# Designing a minibinder against a fungal N-terminal domain-containing protein

The target is a fungal N-terminal domain-containing protein from Aspergillaceae, or possibly one domain of it.

Target sequence: MLQDRNFRLTMIDYNLKIEHAIERFAAAIEDALKDVQKGKEAIGVLWRYLKQSAEEYGPLSSNLLAIYKAMLANTEGWNVAFSNLRRQGVALQSALSQLCLAITELQRRVGIASRKEAVSTRLTIFHFYLALS

Starting minibinder: MEKKIIKELIDVYAFVFDYLQKILKNIKDDLEDSDIDSEKIKETIDFIKRRSKDTLRFIKKFGKS

Structure prediction before any mutation:
């Protein structure tokens, strides 16, 4: 089976697809975290604008005070929500890193036990792919 | 004068909201393309949309007077 050219070519292709899936997950999470940071920066700019605008205008009517309070409250709500998104993205990065370490450790243990077979490397990659699905 | 300030606040707030909506769409699309389970992220995005629309509707009510 492992000597069959068609089987070996199939296993090589499968390993490449797993490797690409890992790279794709890492890149998507990193891009998402960059976008979260852009959002948090814009929220901060709006917060400062609203604070400065309210101070510059001086004593506020009851209508303006209600408007500033509503905008500031929602802006803080945005800040909390984007902080939650950041935490979720970081948790996904940590989970992916731990999975990669677990696969590396499994490969080390198989390498110590036997040096005749490289099949265990392909099984390790397969389990990683199944864990992400 | 007050009416002018309210119009400015609505315009700035709406601009930032539209910018954040674009960011949230990019996050959602990127994660879905990678087949990442994002149910909690979807819930957070939906919360932002609902609350922001309600706040904007409230503020516009003052802008009419």

Every structure and every effect on binding described here is a computational prediction rather than a measurement.

## The two binder helices

The sequence containing I41H is predicted to bind the target more loosely. In the starting design, Ile41 of the second helix rests against target Leu85 and Gln88 and has a backbone hydrogen bond with Gln88. Histidine only grazes target Gln88 and Leu92, suggesting that its polar ring is a poor stand-in for an aliphatic side chain. The starting design remains the parent, the best design so far and the basis of the next variant.

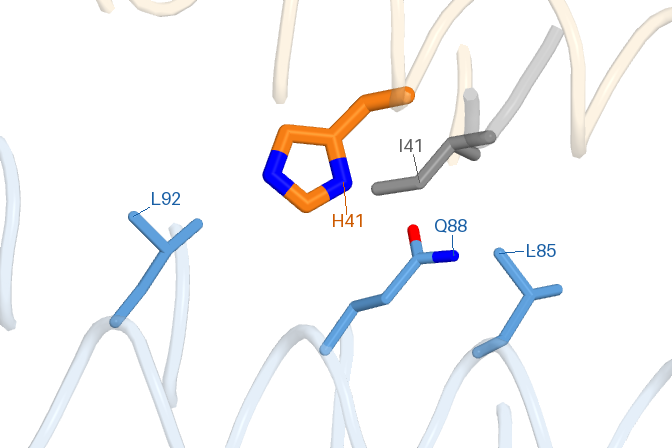
I41H beside target Leu85, Gln88 and Leu92, with the old side chain in gray, the new one in orange and target residues in blue. Throughout, dashed lines are the polar contacts of just the one model drawn; the text goes by what most predictions agree on, which may be fewer bonds.

There is reason to expect that D30N makes binding stronger. Binder Asp30, in the first helix, lies close to the negative charges of target Asp31 and Asp35. Asparagine is similar in size but neutral, and it only brushes target Ala28 and Asp31, so relief of repulsion is the likely benefit. Binder Asn26 also gains a hydrogen bond to target Asp35. This variant becomes the parent.

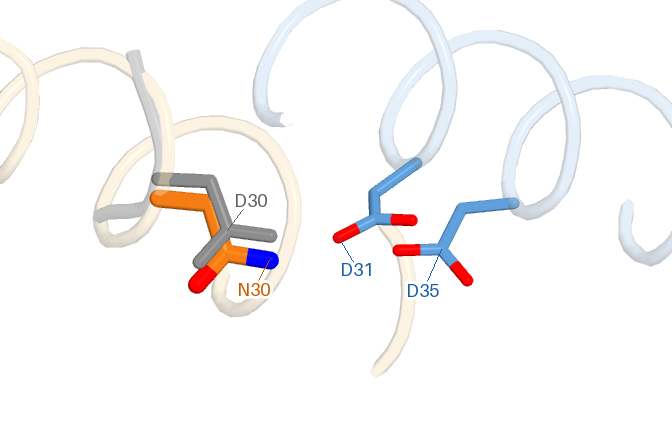
D30N with target Asp31 and Asp35.

With Y19N, the binder's predicted hold on the target is looser. Tyr19, in the binder's first helix, lays its ring against target Ala42, whereas asparagine finds no lasting contact. It is probably too short to cover that small nonpolar surface.

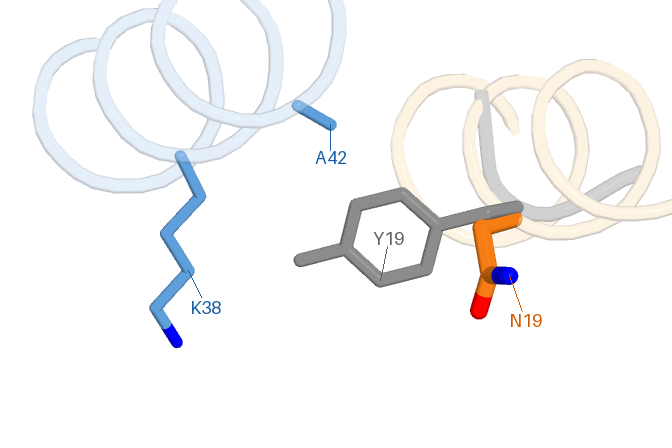
Y19N with target Lys38 and Ala42.

The sequence containing I48T is predicted to bind more tightly. Ile48 in the second binder helix contacts target Ala81 and Phe82; threonine keeps only Ala81. Elsewhere, binder Tyr13, Ile23 and Ile45 gain packing against target Asn74, Phe82 and Leu85, respectively, while binder Val16 loses target Trp78. The smaller side chain may let its neighbours settle closer to the target. I48T joins D30N in the parent.

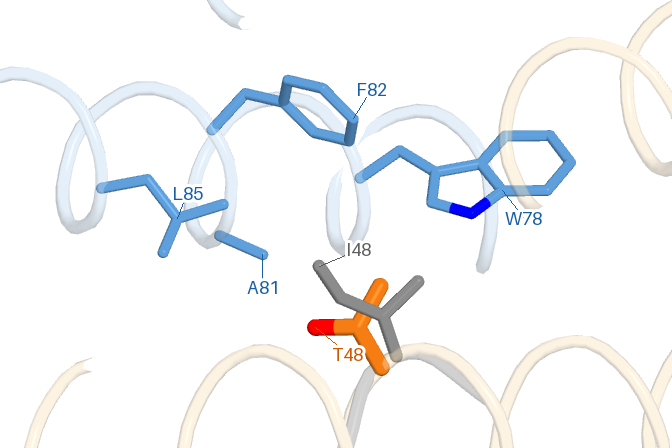
I48T with target Trp78, Ala81, Phe82 and Leu85.

## The connecting loop and its flanks

There is reason to expect that I41A makes binding much weaker. Alanine keeps the backbone hydrogen bond with target Gln88 but loses the packing against that residue and Leu85. The salt bridge from binder Asp35 to target Arg24 disappears, and binder Arg51 shifts from target Gly77 to the backbone of Ala73. Together with the histidine variant, this suggests that position 41 needs aliphatic bulk.

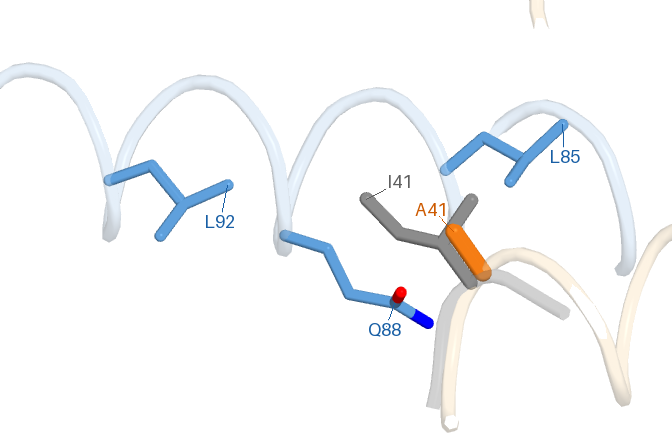
I41A with target Leu85, Gln88 and Leu92.

The substitution L31I leaves the predicted hold far looser. Near the end of the first binder helix, Leu31 fits against target Ala28 and Ala32, but isoleucine merely skims Ala32. Binder Arg51 also trades target Asn74 and Gly77 for the Ala73 backbone, while binder Ser52 gains a hydrogen bond to Asn74. Isoleucine branches closer to the backbone than leucine, so shape seems to matter here even when size is conserved.

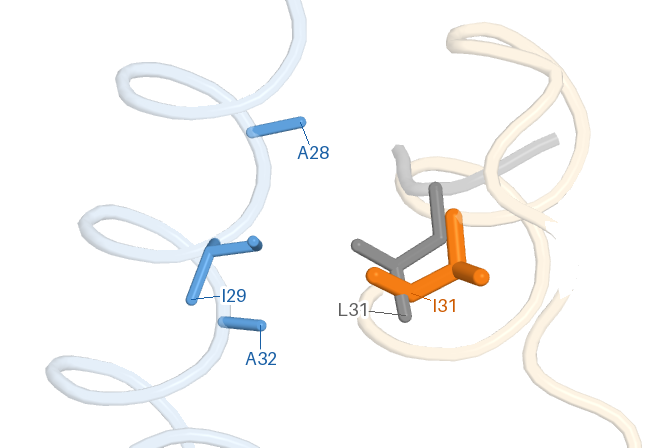
L31I with target Ala28, Ile29 and Ala32.

The sequence containing D35E is predicted to bind about as tightly as the parent. Asp35 in the binder's loop forms a salt bridge with target Arg24; the longer glutamate makes only faint contact with Arg24 and Phe25. Keeping a negative charge nearby may be enough. The parent retains aspartate.

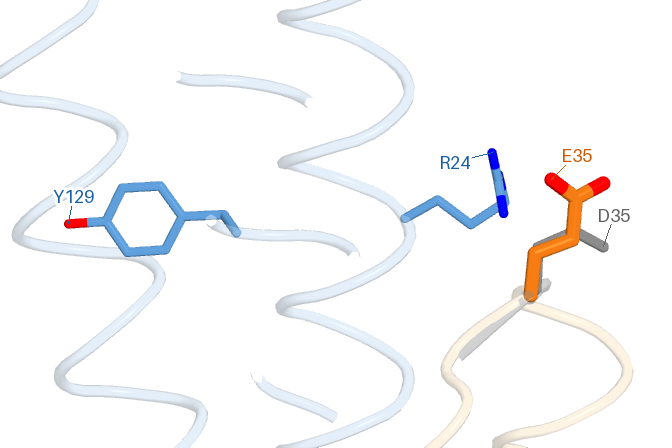
D35E with target Arg24 and Tyr129.

## Along the second helix

There is reason to expect that E39R weakens binding. Binder position 39, at the start of the helix, only grazes target Ser133 with either side chain. Farther away, binder Arg51 leaves target Asn74 and Gly77 for the Ala73 backbone, binder Val16 regains target Trp78, and binder Ser52 bonds to target Asn74. The charge reversal may act indirectly, since the local contacts do not explain the loss.

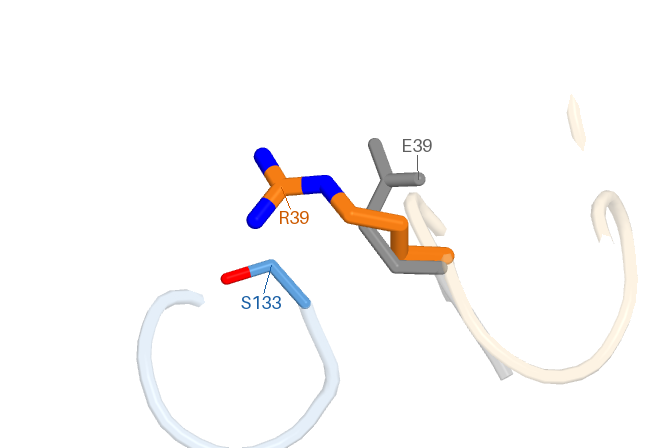
E39R with target Ser133.

With R51H, the modelled hold on the target is looser. Binder Arg51 lies across target Gly77 and hydrogen-bonds to its backbone and to target Asn74. Histidine keeps only the Asn74 bond, although binder Val16 recovers contact with target Trp78. Glycine leaves the helix backbone exposed, and arginine's length probably helps it reach that surface.

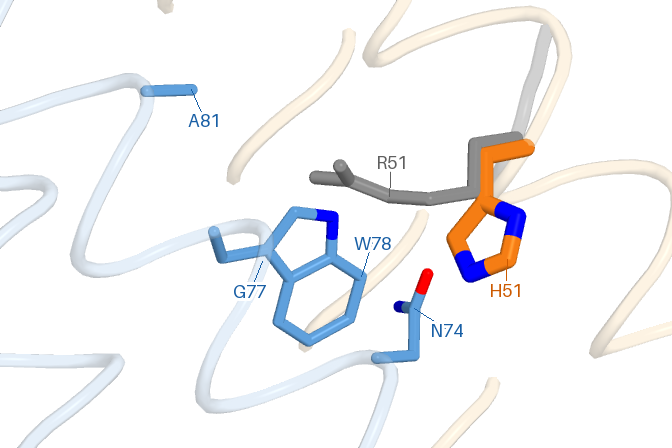
R51H with target Asn74, Gly77, Trp78 and Ala81.

The sequence containing S38I is predicted to bind far more loosely. Binder Ser38, in the loop just before the helix, has only marginal contact with target Ser133. Isoleucine finds target Leu92, but binder Asp35 loses its salt bridge to target Arg24, binder Ile41 its backbone hydrogen bond with target Gln88, and binder Thr44 its contact with target Leu85. Serine often caps the start of a helix, so a bulky replacement may distort this junction.

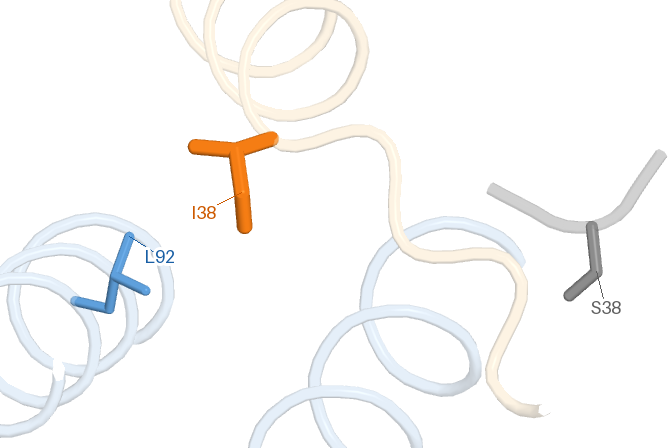
S38I with target Leu92, the old binder laid onto the new pose.

There is reason to expect that S52D makes binding weaker. Binder Ser52 sits against target Trp78. Aspartate keeps that contact and adds hydrogen bonds to target Asn74 and Trp78, while binder Leu9 gains target Tyr49. However, binder Tyr13 and Thr55 lose their packing against target Asn74 and Ala70, respectively. The cost of partly burying a charge plausibly outweighs the new bonds.

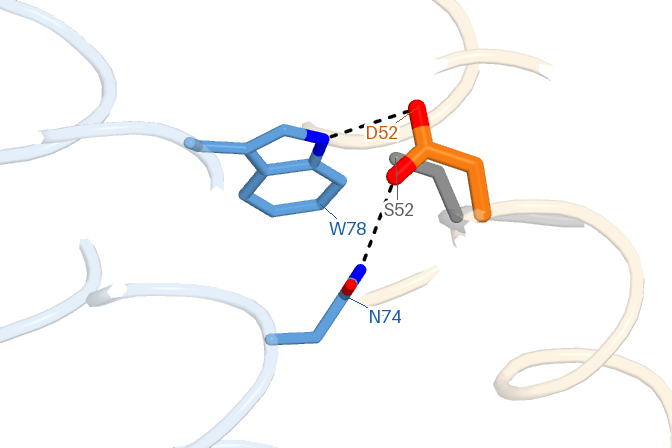
S52D with target Asn74 and Trp78.

The substitution E39Q loosens the predicted hold. Glutamine preserves glutamate's size but removes its charge, and the faint contact with target Ser133 fades. Binder Val16 gains contact with target Trp78, and binder Ser52 a hydrogen bond to target Asn74. These changes do not explain the result, but taken with E39R it points to a role for the negative charge.

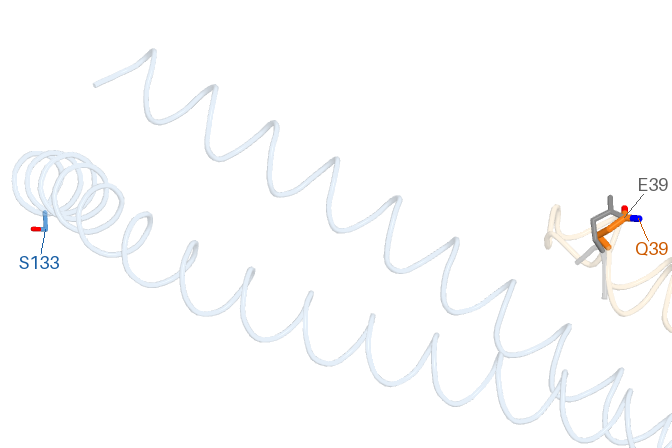
E39Q with target Ser133.

The sequence containing F58V is predicted to bind more loosely. Binder Phe58, toward the far end of the helix, covers target Ala70, while valine makes no persistent contact. Being hydrophobic is apparently insufficient: a side chain facing a small alanine must also be long enough to meet it.

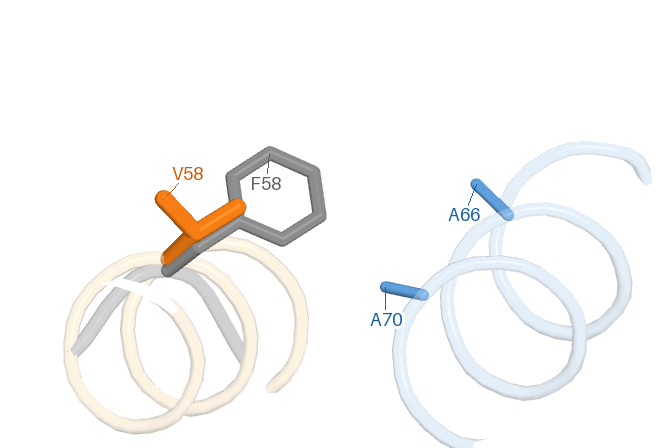
F58V with target Ala66 and Ala70.

## The first helix and the interface rim

There is reason to expect that Y19S makes binding much weaker. Serine gives up the contact between binder Tyr19 and target Ala42, and binder Tyr13 no longer nestles against target Asn74. As with asparagine, a short polar side chain seems unable to replace the ring's broad surface.

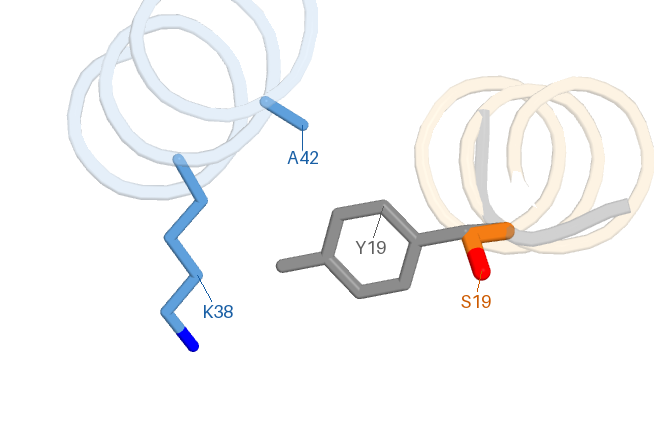
Y19S with target Lys38 and Ala42.

With E39A, at the rim on the second helix, the predicted hold is looser. As with glutamine, the slight contact with target Ser133 vanishes, binder Val16 meets target Trp78, and binder Ser52 bonds to target Asn74. Arginine, glutamine and alanine all lack the negative charge, which might stabilize the start of the helix or act over a distance. The contacts cannot settle this.

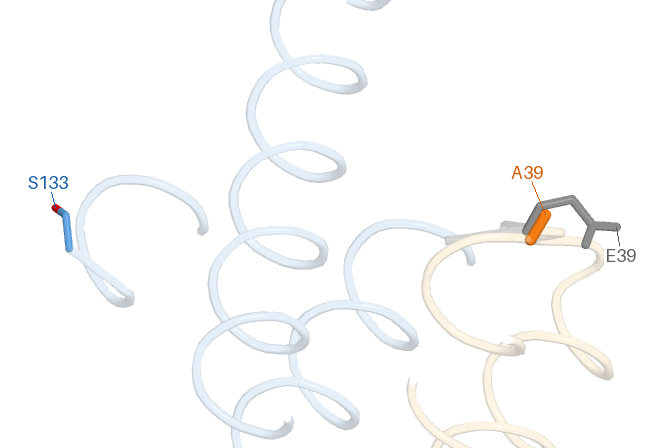
E39A with target Ser133.

The sequence containing I10V is predicted to bind more loosely. Either side chain at this first-helix position only brushes target Met71, and the distant binder Arg51 loses its hydrogen bond to target Asn74. Local contacts offer no explanation, though removing a methyl group might alter packing within the binder.

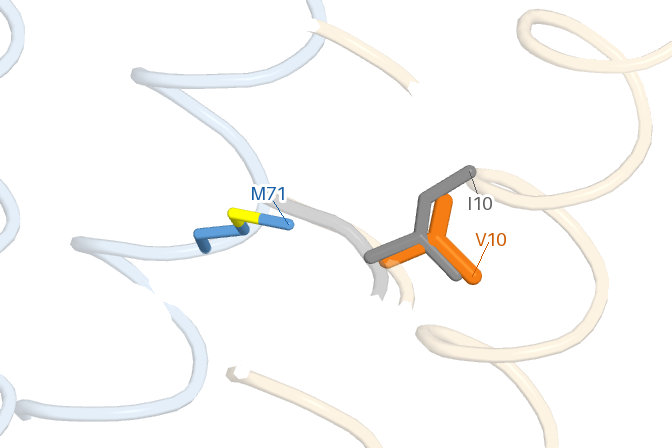
I10V with target Met71.

There is reason to expect that L20I makes binding stronger. In the middle of the first binder helix, both leucine and isoleucine fit among target Gly39, Ile43, Trp78 and Phe82. Binder Tyr13 loses its packing against target Asn74, so the contacts do not account for the gain. Isoleucine's branching may simply suit this hydrophobic patch better. L20I is carried into the parent.

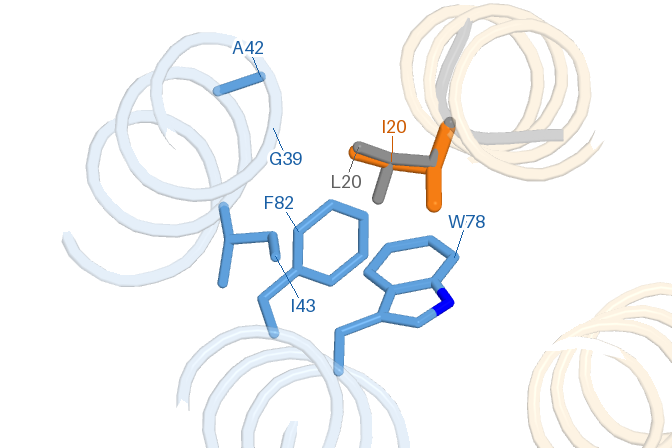
L20I with target Gly39, Ala42, Ile43, Trp78 and Phe82.

The substitution I23L leaves the predicted hold about the same. Binder Ile23, a turn farther along, contacts target Asp35, Lys38 and Phe82, and leucine keeps all but Phe82. Hydrogen bonds from binder Glu8 to target Tyr49 and from binder Asn26 to target Asp35 also disappear, as does contact between binder Lys40 and target Gln88. Those losses seem to cost little here, but the parent keeps isoleucine.

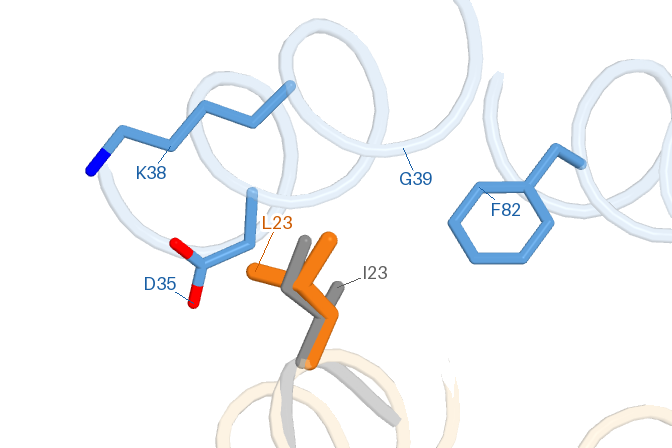
I23L with target Asp35, Lys38, Gly39 and Phe82.

## The whole interface

The best design combines D30N, I48T and L20I. It is predicted to bind far better than the starting design, and its interface is modelled with confidence.

Final sequence: MEKKIIKELIDVYAFVFDYIQKILKNIKDNLEDSDIDSEKIKETIDFTKRRSKDTLRFIKKFGKS

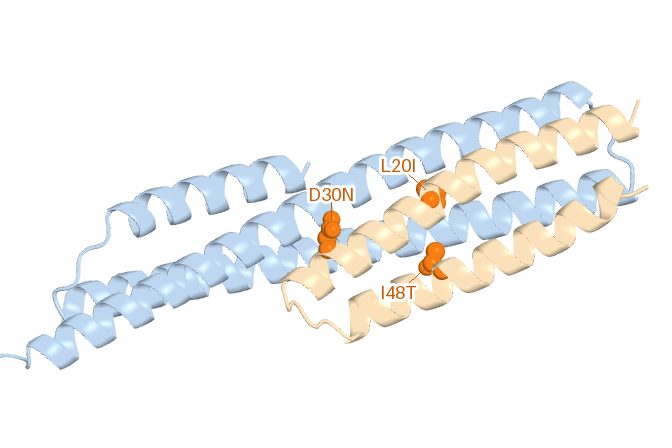
The final complex, with the target in pale blue, the binder in pale orange and the side chains changed by L20I, D30N and I48T as orange spheres.

The predictions favor two binder helices covering the hydrophobic surface around target Met71, Trp78, Phe82 and Leu85. Binder Leu9, Tyr13, Val16, Phe17, Leu24 and Ile59 line that surface, although no variant tests them. Near its centre, fit seems to count for more than bulk: isoleucine is preferred at binder position 20, threonine at 48 and serine over aspartate at 52, while 23 accepts isoleucine or leucine.

Around this core, the predictions favor side chains that reach the target's alanines: binder Tyr19 for Ala42, Phe58 for Ala70, and Leu31 for Ala28 and Ala32. They also favor the binder's aliphatic Ile41 against target Leu85, its long Arg51 across target Gly77, and its neutral Asn30 beside target Asp31 and Asp35. In and near the binder's loop, they support an acidic residue at 35, serine at 38 and glutamate at 39.

The changes to avoid are shortening binder positions 10, 19, 41, 51 or 58, placing histidine at 41 or isoleucine at 31 or 38, putting negative charge at 30 or 52, and removing it from 39. A new hydrogen bond or hydrophobic contact does not by itself improve predicted binding, so each substitution has to be judged across the whole interface.